A binder for this DNA-binding protein from Microbacteriaceae faces a chemically mixed site. Helices, strand and loops bring arginines and glutamates close to prolines and other nonpolar residues, so a partner has to bury greasy surface without stranding charged groups.

The target sequence was: MTTAILDAVQVSPFLTEAQAASRLGVVPKTLRNWRSARTGPPALRLGRSVRYHIEGLDGWALEQTAA

The starting binder was a 126-residue nanobody (VHH): EVQLLESGGGLVQAGDSLRLSCAASGRPISDYNSGWFRQAPGKEREFVAAIDRWVGLTYYADSVKGRFTISRDNAKNTVYLQMNSLKPEDTAIYYCAAARGGLYLGDISESDFDYWGQGTQVTVSS

In silico complex, binder last:
Amino acid sequence: MTTAILDAVQVSPFLTEAQAASRLGVVPKTLRNWRSARTGPPALRLGRSVRYHIEGLDGWALEQTAA
Amino acid sequence: EVQLLESGGGLVQAGDSLRLSCAASGRPISDYNSGWFRQAPGKEREFVAAIDRWVGLTYYADSVKGRFTISRDNAKNTVYLQMNSLKPEDTAIYYCAAARGGLYLGDISESDFDYWGQGTQVTVSS
């Protein structure tokens, strides 16, 4: 009965910097360095924080392995 | 490398709509983050809109939010800027731009873009 309520919780496709770093297997500083160098996965500023769309993150990562 | 050619500019009245096109050649537009900038007489070039190459995330300057829409058609190798509810303040030369590097949506400047079109004039009369 209560399981359906928990399953309905929406998960944002926008990851925090820490979540994105964990997904790529790097530390958050690596993501910050990439942003400064105008490289790395697409990032979005949301207020004072940075977000990474999961599909953009994965698409970028795949291109790095294909090269 | 990639060459960009804007079209669709012209003279319109306040409240009108206009769609700009940016045709890419030499390379697929899908290889690039794309953006639109504009330069009004006597002013510096300013950011208008951007779309990322990976998922099509968009970002807009505050002055155009809700009125302008950037989009991309990879099959036609073209980026568009749909401009609705035009105001005299939108009068400018509009430039298409492309970037191969990373893009930080929300902190976009012209220095982030490597390739530029020649520009197309949009004039909005009262």
């Amino acid at each position: 009965m209560t399981t359906a309520i928990l399953d309905a919780v929406q998960v944002s496709p926008f990851l925090t910097e820490a979540q994105a770093a964990s997904r790529l297997g790097v530390v958050p500083k690596t993501l910050r360095n990439w942003r400064s160098a105008r490289t790395g996965p697409p990032a979005l500023r949301l207020g004072r924080s940075v977000r990474y769309h999961i599909e953009g993150l994965d698409g970028w990562a795949l291109e790095q392995t294909a090269a | 490398e990639v060459q960009l050619l804007e079209s669709g500019g012209g003279l319109v009245q306040a409240g009108d709509s206009l769609r700009l096109s940016c045709a890419a050649s030499g390379r697929p537009i899908s290889d690039y983050n794309s953006g639109w900038f504009r330069q009004a007489p006597g002013k510096e070039r300013e950011f208008v809109a951007a779309i990322d190459r990976w998922v099509g995330l968009t970002y807009y300057a505050d002055s155009v939010k809700g009125r302008f829409t950037i989009s991309r058609d990879n099959a036609k190798n073209t980026v568009y800027l749909q401009m609705n509810s035009l105001k005299p303040e939108d009068t400018a030369i509009y430039y298409c731009a492309a970037a191969r590097g990373g893009l930080y949506l929300g902190d976009i400047s012209e220095s982030d873009f490597d390739y530029w079109g020649q520009g197309t004039q949009v004039t909005v009369s009262s």

Residues are numbered sequentially along each chain, not by an antibody scheme. All structures and binding changes described here were computed, and none was measured. Each round mutated the best design so far, called the baseline. The starting nanobody could not be placed reliably on the target.

## Round 1: I108->V

I108->V shortened a side chain in the binder's CDR3 loop, which had no assignable contacts yet. The predicted effect on binding was about neutral, and the baseline was retained. The pose remained uncertain, leaving no structural explanation.

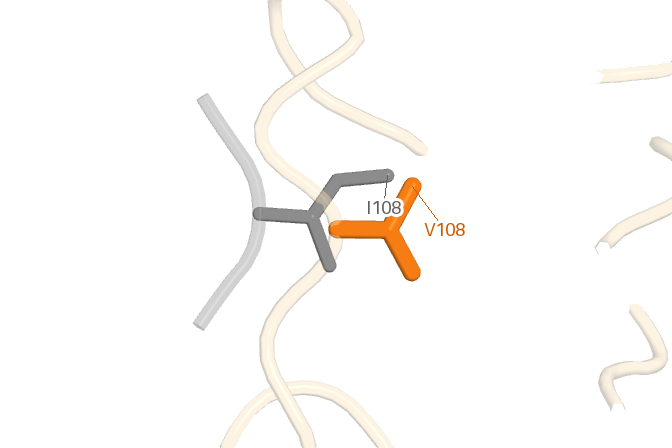
I108->V, with no target residue near enough to draw; close-ups show old side chains in gray, new ones in orange and target residues in blue. Throughout, dashed lines are the polar contacts of just the one model drawn; the description keeps to bonds found in a majority of the models.

## Round 2: G102->A and S109->E

G102->A and S109->E altered two more CDR3 residues of the unplaced binder. The modelled interaction gained greatly in strength, and this variant became the baseline. A well-defined pose emerged, with A102 against target P41 and P42, and E109 lying along target R38 in a salt bridge. The methyl group may have stiffened the loop and covered the prolines while the carboxylate answered the arginine's charge, but the contributions were not separated.

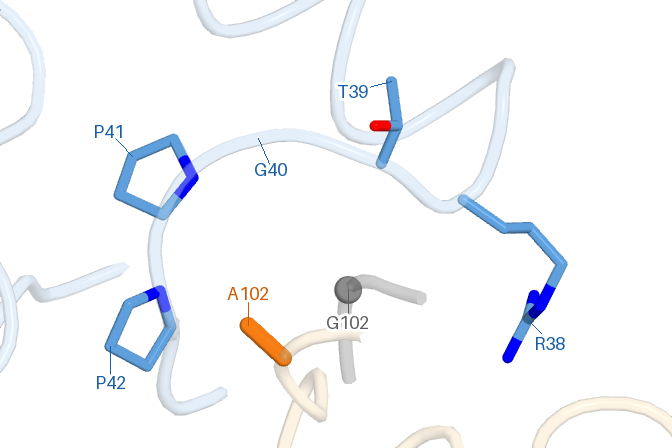
G102->A beside target R38, T39, G40, P41 and P42.

## Round 3: L103->F and L105->H

L103->F and L105->H replaced CDR3 leucines whose backbones hydrogen-bonded to the target's backbone, L103 at A43 and L105 at A43 and R45. L105 also rested against target L44. On this prediction, the pair would make binding much weaker, and it was discarded. The A43 bonds survived and H105 contacted L44 and R45, but binder residues 105 and 106 lost their backbone bonds to R45, and A102 left P42. The rings may have distorted the pairing of the two backbones.

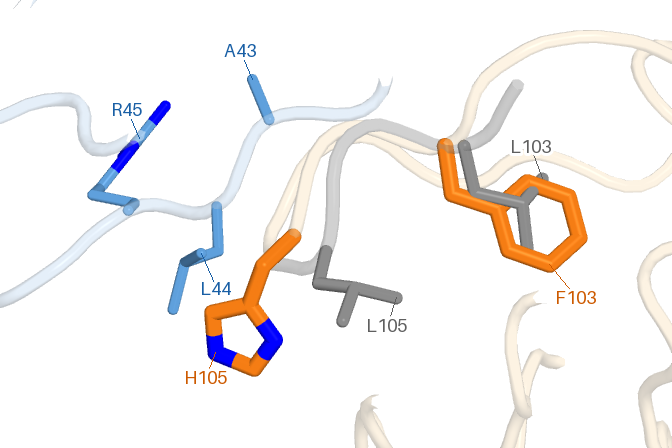
L103->F and L105->H with target A43, L44 and R45.

## Round 4: I108->D

I108->D put a charge where isoleucine had only grazed target R38. The resulting binder was predicted to engage the target far less tightly than the baseline, which stood. D108 found no lasting partner. Binder A102 and D107 gained contacts with T39 and R45, respectively, while V55, A102 and Y104 lost those with H53, P42 and L44. Such scattered changes suggested that residue 108 helped to shape the loop.

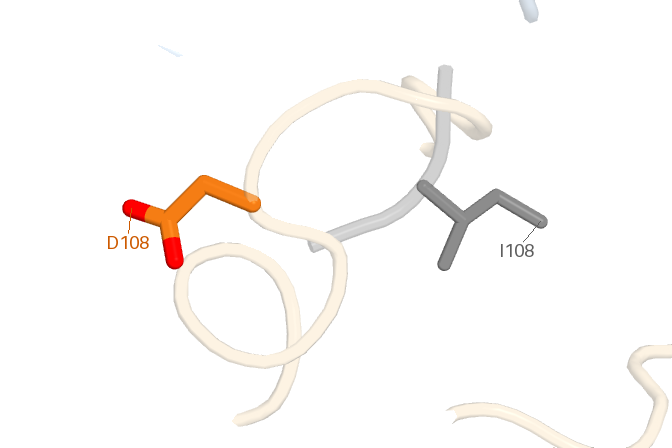
I108->D, with the old binder laid onto the new pose and no target residue near enough to draw.

## Round 5: L103->S and D112->S

L103->S trimmed a residue backbone-bonded to target A43, and D112->S removed a CDR3 carboxylate paired with target R38. The computed verdict was strongly unfavorable, and neither was kept. The binder no longer had a dependable pose. Loss of the salt bridge, of leucine's support for the loop, or of both could have been responsible.

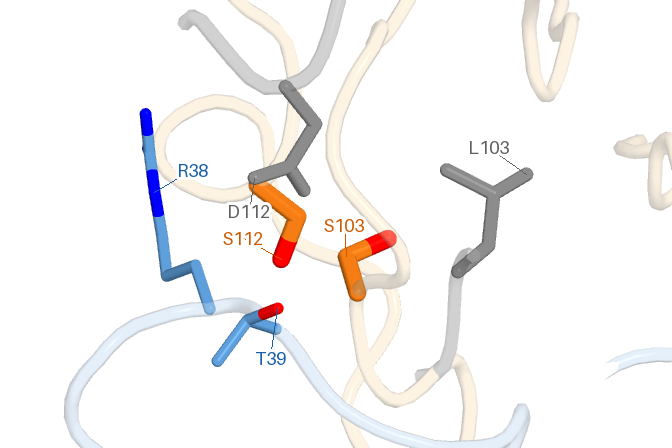
L103->S and D112->S with target R38 and T39.

## Round 6: I108->L

I108->L exchanged the isoleucine at the fringe of target R38 for its isomer. The predicted interaction lost much of the baseline's strength, and isoleucine stayed. No reliable placement was found. Since size and hydrophobicity were conserved, the loop may have depended on branching at the beta carbon, which restricts backbone conformation.

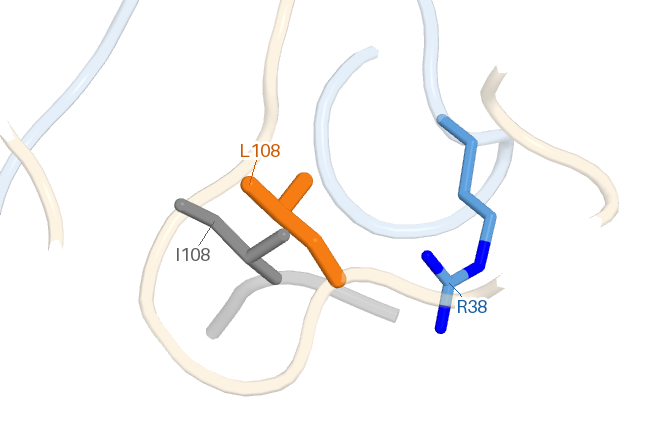
I108->L near target R38.

## Round 7: E109->F and D112->N

E109->F and D112->N neutralized two binder residues salt-bridged to target R38. Binding was expected to be much weaker, so the baseline was unchanged. The pose became indeterminate. Phenylalanine might stack on an arginine and asparagine might accept its hydrogen bonds, but neither supplies the negative charge that R38 seemed to need.

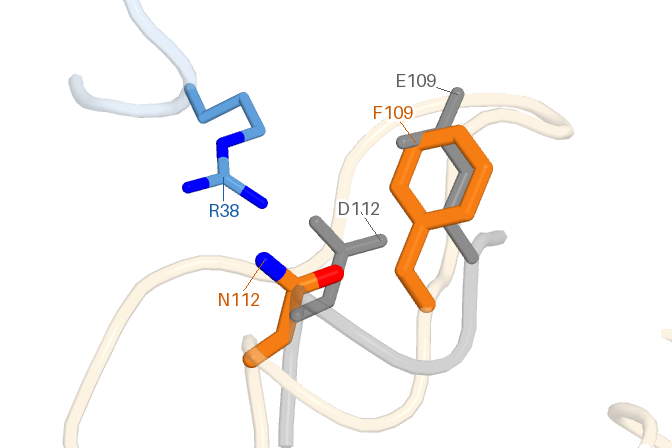
E109->F and D112->N with target R38.

## Round 8: L103->Y and L105->R

L103->Y and L105->R enlarged the leucines that paired with the target backbone at A43 and, for L105, R45. This binder engaged far less tightly in the prediction and was set aside. It had no credible pose. An arginine could have been a poor neighbor for target L44 and the positive R45, although the tyrosine may have shared the blame.

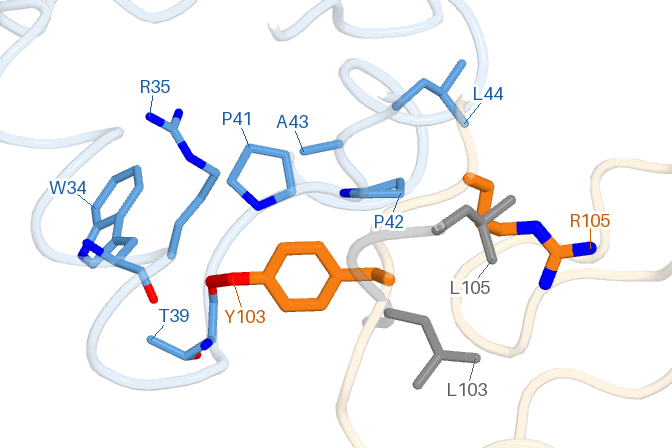
L103->Y and L105->R with target W34, R35, T39, P41, P42, A43 and L44.

## Round 9: A102->G and L103->F

A102->G removed the methyl group lying against target P41 and P42, while L103->F changed the neighbor bonded to A43. The predicted effect was unfavorable, and both were dropped. F103 kept its backbone bond, but G102 made no persistent contact. Binder L57 shifted from F14 to L44, and Y104 left R35 and A43 to touch R38 and hydrogen-bond to the T39 backbone. The loop may have slipped without its proline contact, though phenylalanine could also have moved it.

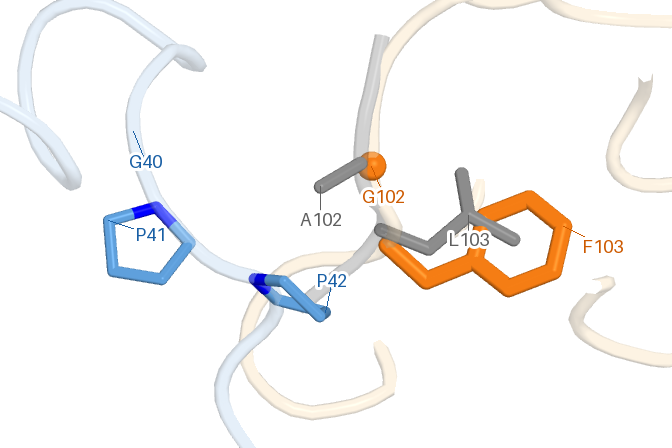
A102->G and L103->F with target G40, P41 and P42.

## Round 10: L57->I and L105->V

L57->I altered a CDR2 residue resting on target F14 and H53, and L105->V shortened the leucine against target L44. The modelled interaction fell far below the baseline, which was kept. The binder could not be positioned with confidence. Both replacements were nonpolar, suggesting that shape or reach mattered at one or both positions.

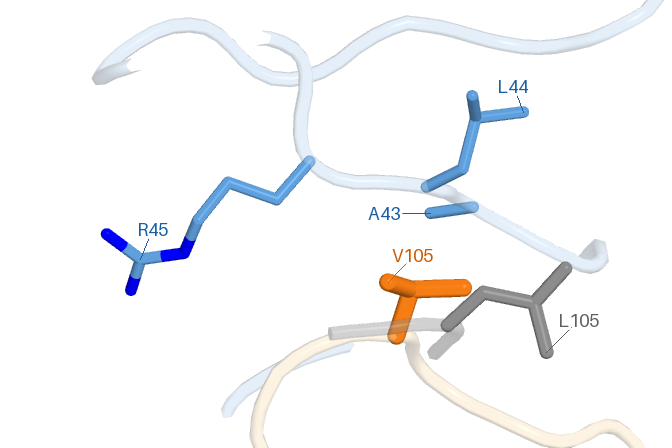
L105->V with target A43, L44 and R45.

## Round 11: W54->L and Y104->F

W54->L replaced a CDR2 tryptophan that covered target P42, G56, G59, W60 and E63 and hydrogen-bonded to E63. Y104->F removed the hydroxyl from a CDR3 ring set among target R35, A43, L44, R45 and V50. On this prediction, binding would be weaker, and the pair was not adopted.

F104 retained the tyrosine's neighbors, whereas L54 reached only P42 and W60. Binder A102 traded P42 for T39 and a backbone bond to R38, and D112 lay closer along R38, but V55 lost H53 and L103 lost its A43 bond. The missing indole, whose flat face suited the helix glycines, was a plausible but unisolated cause.

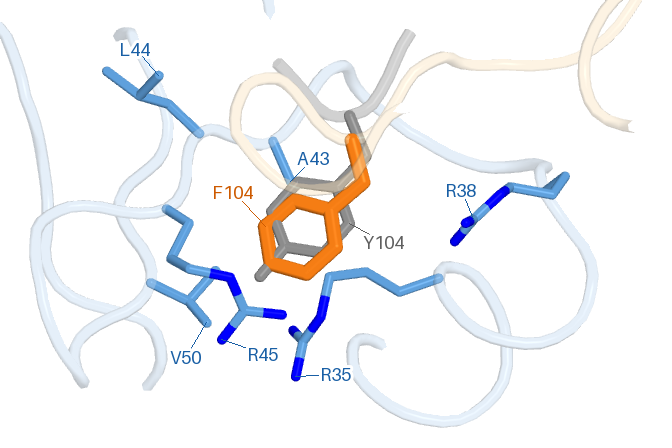
Y104->F among target R35, R38, A43, L44, R45 and V50.

## Round 12: L105->Q

L105->Q alone made polar the residue that touched target L44 and paired with the A43 and R45 backbone. The variant was predicted to bind far less tightly and was rejected. Its pose was unresolved. Together with the histidine, arginine and valine variants, this suggested that leucine's nonpolar bulk and shape helped to seat those backbone bonds.

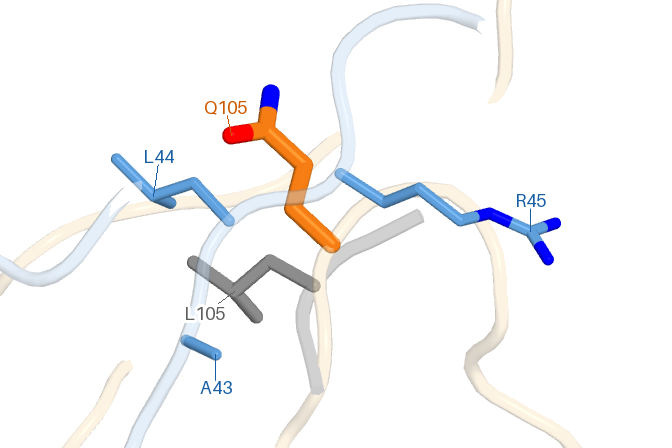
L105->Q with target A43, L44 and R45.

## Round 13: I108->V

I108->V was tried again, now on a baseline in which isoleucine brushed target R38. The computed effect was favorable, and the variant became the baseline. V108 touched R38 just as lightly, so the contacts did not explain the gain. Valine preserved the beta branch absent from leucine and aspartate, and its smaller size may have suited a loop that, unlike in round 1, had a settled pose.

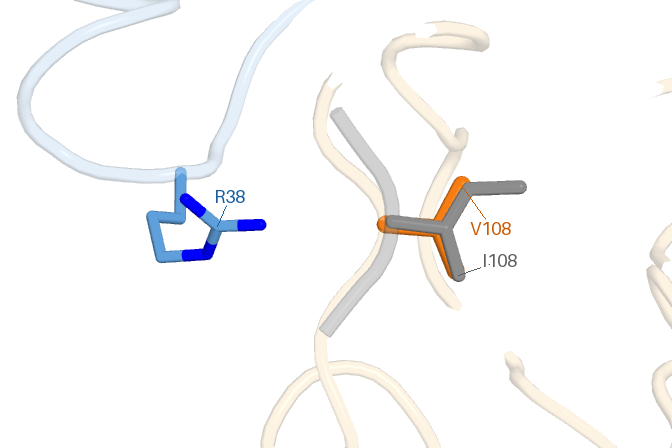
I108->V near target R38.

## Round 14: Y104->W and S111->G

Y104->W enlarged the ring among target R35, A43, L44, R45 and V50, and S111->G removed a CDR3 side chain in marginal contact with target R38. The predicted interaction weakened sharply, leaving the baseline in place. W104 kept the same neighbors, and G111 had no steady partner. The contacts accounted poorly for so large a loss, which might have reflected crowding by the indole or flexibility from the glycine.

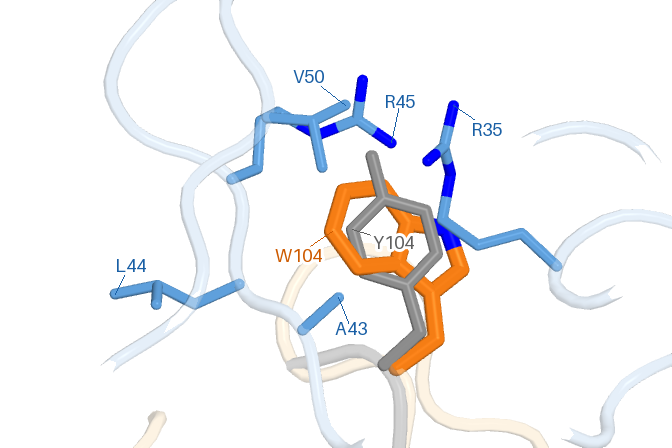
Y104->W among target R35, A43, L44, R45 and V50.

## Round 15: R53->K and Y59->Q

In CDR2, R53->K changed the cation paired with target E63, and Y59->Q replaced a ring that skimmed target R45. Binding was expected to be stronger, and both mutations were carried forward. K53 maintained the salt bridge, Q59 made no lasting contact, and binder D107 gained a salt bridge to R45. Removing the ring may have freed R45 for that pairing, although lysine's share could not be separated.

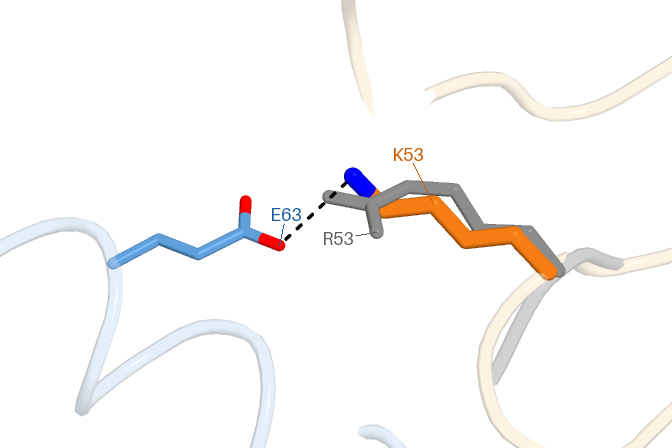
R53->K with target E63.

## Round 16: K53->R and E109->S

K53->R and E109->S restored starting residues at positions salt-bridged to target E63 and R38, respectively. The modelled binder engaged far less tightly, and the baseline was retained. R53 still paired with E63, but S109 lost hold of R38, and the bridge from binder D107 to R45 disappeared. The missing glutamate was a likely contributor. Because Q59 was still present, glutamine alone did not appear to secure the D107 bridge.

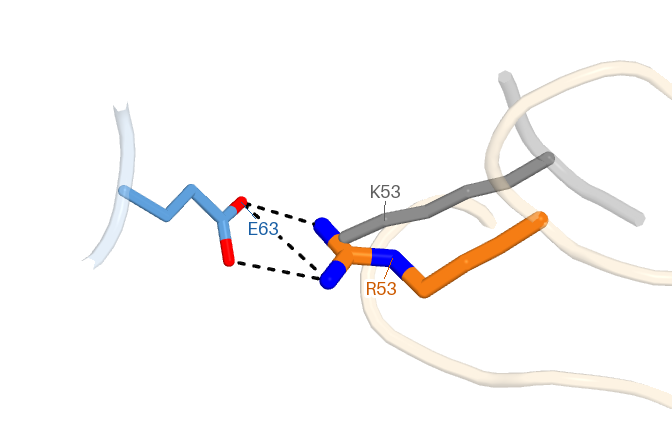
K53->R with target E63.

## Round 17: D112->Y

D112->Y exchanged an aspartate paired with target R38 for an aromatic residue. The prediction was strongly unfavorable, and aspartate was kept. No trustworthy pose remained. This single mutation agreed with the serine and asparagine variants in suggesting that the position needed its negative charge.

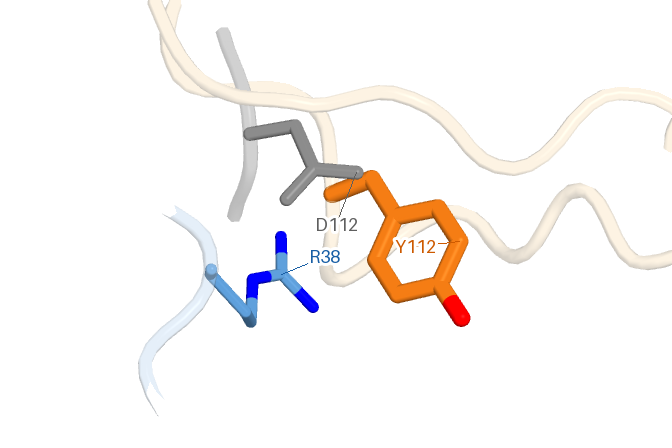
D112->Y with target R38.

## The resulting design and the target's preferences

The best design came from round 15 and carried R53->K, Y59->Q, G102->A, I108->V and S109->E. It had a confidently modelled interface and was predicted to bind far better than the start.

Its sequence was: EVQLLESGGGLVQAGDSLRLSCAASGRPISDYNSGWFRQAPGKEREFVAAIDKWVGLTQYADSVKGRFTISRDNAKNTVYLQMNSLKPEDTAIYYCAAARGALYLGDVEESDFDYWGQGTQVTVSS

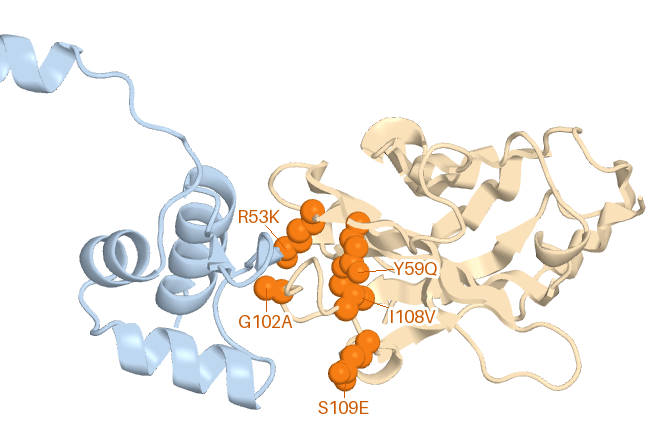
The whole final complex, with the target in pale blue, the binder in pale orange and side chains that differ from the start as orange spheres.

The predictions favored a CDR3 that paired its backbone with target A43 and R45 through L103 and L105, with a small nonpolar A102 against the prolines and the Y104 ring between R35 and V50. They also favored acids around the target's arginines: D107, E109 and D112 all bridged to R38, and D107 also reached R45. Position 108 hardly touched the target, yet did best with a small, beta-branched valine.

In CDR2, the favored design placed a cation at 53 against target E63, the broad W54 indole across the helix from G56 to E63, V55 against H53 and E55, and L57 against F14 and H53. Lysine at 53 and glutamine at 59 were supported only as a pair.

The clearest changes to avoid, on these predictions, were glutamine at 105, leucine or aspartate at 108, and tyrosine at 112. More broadly, every variant that removed the acid at 109 or 112, or replaced W54, L57, A102, L103, Y104 or L105, was predicted to bind more weakly, though most of that evidence came from paired mutations.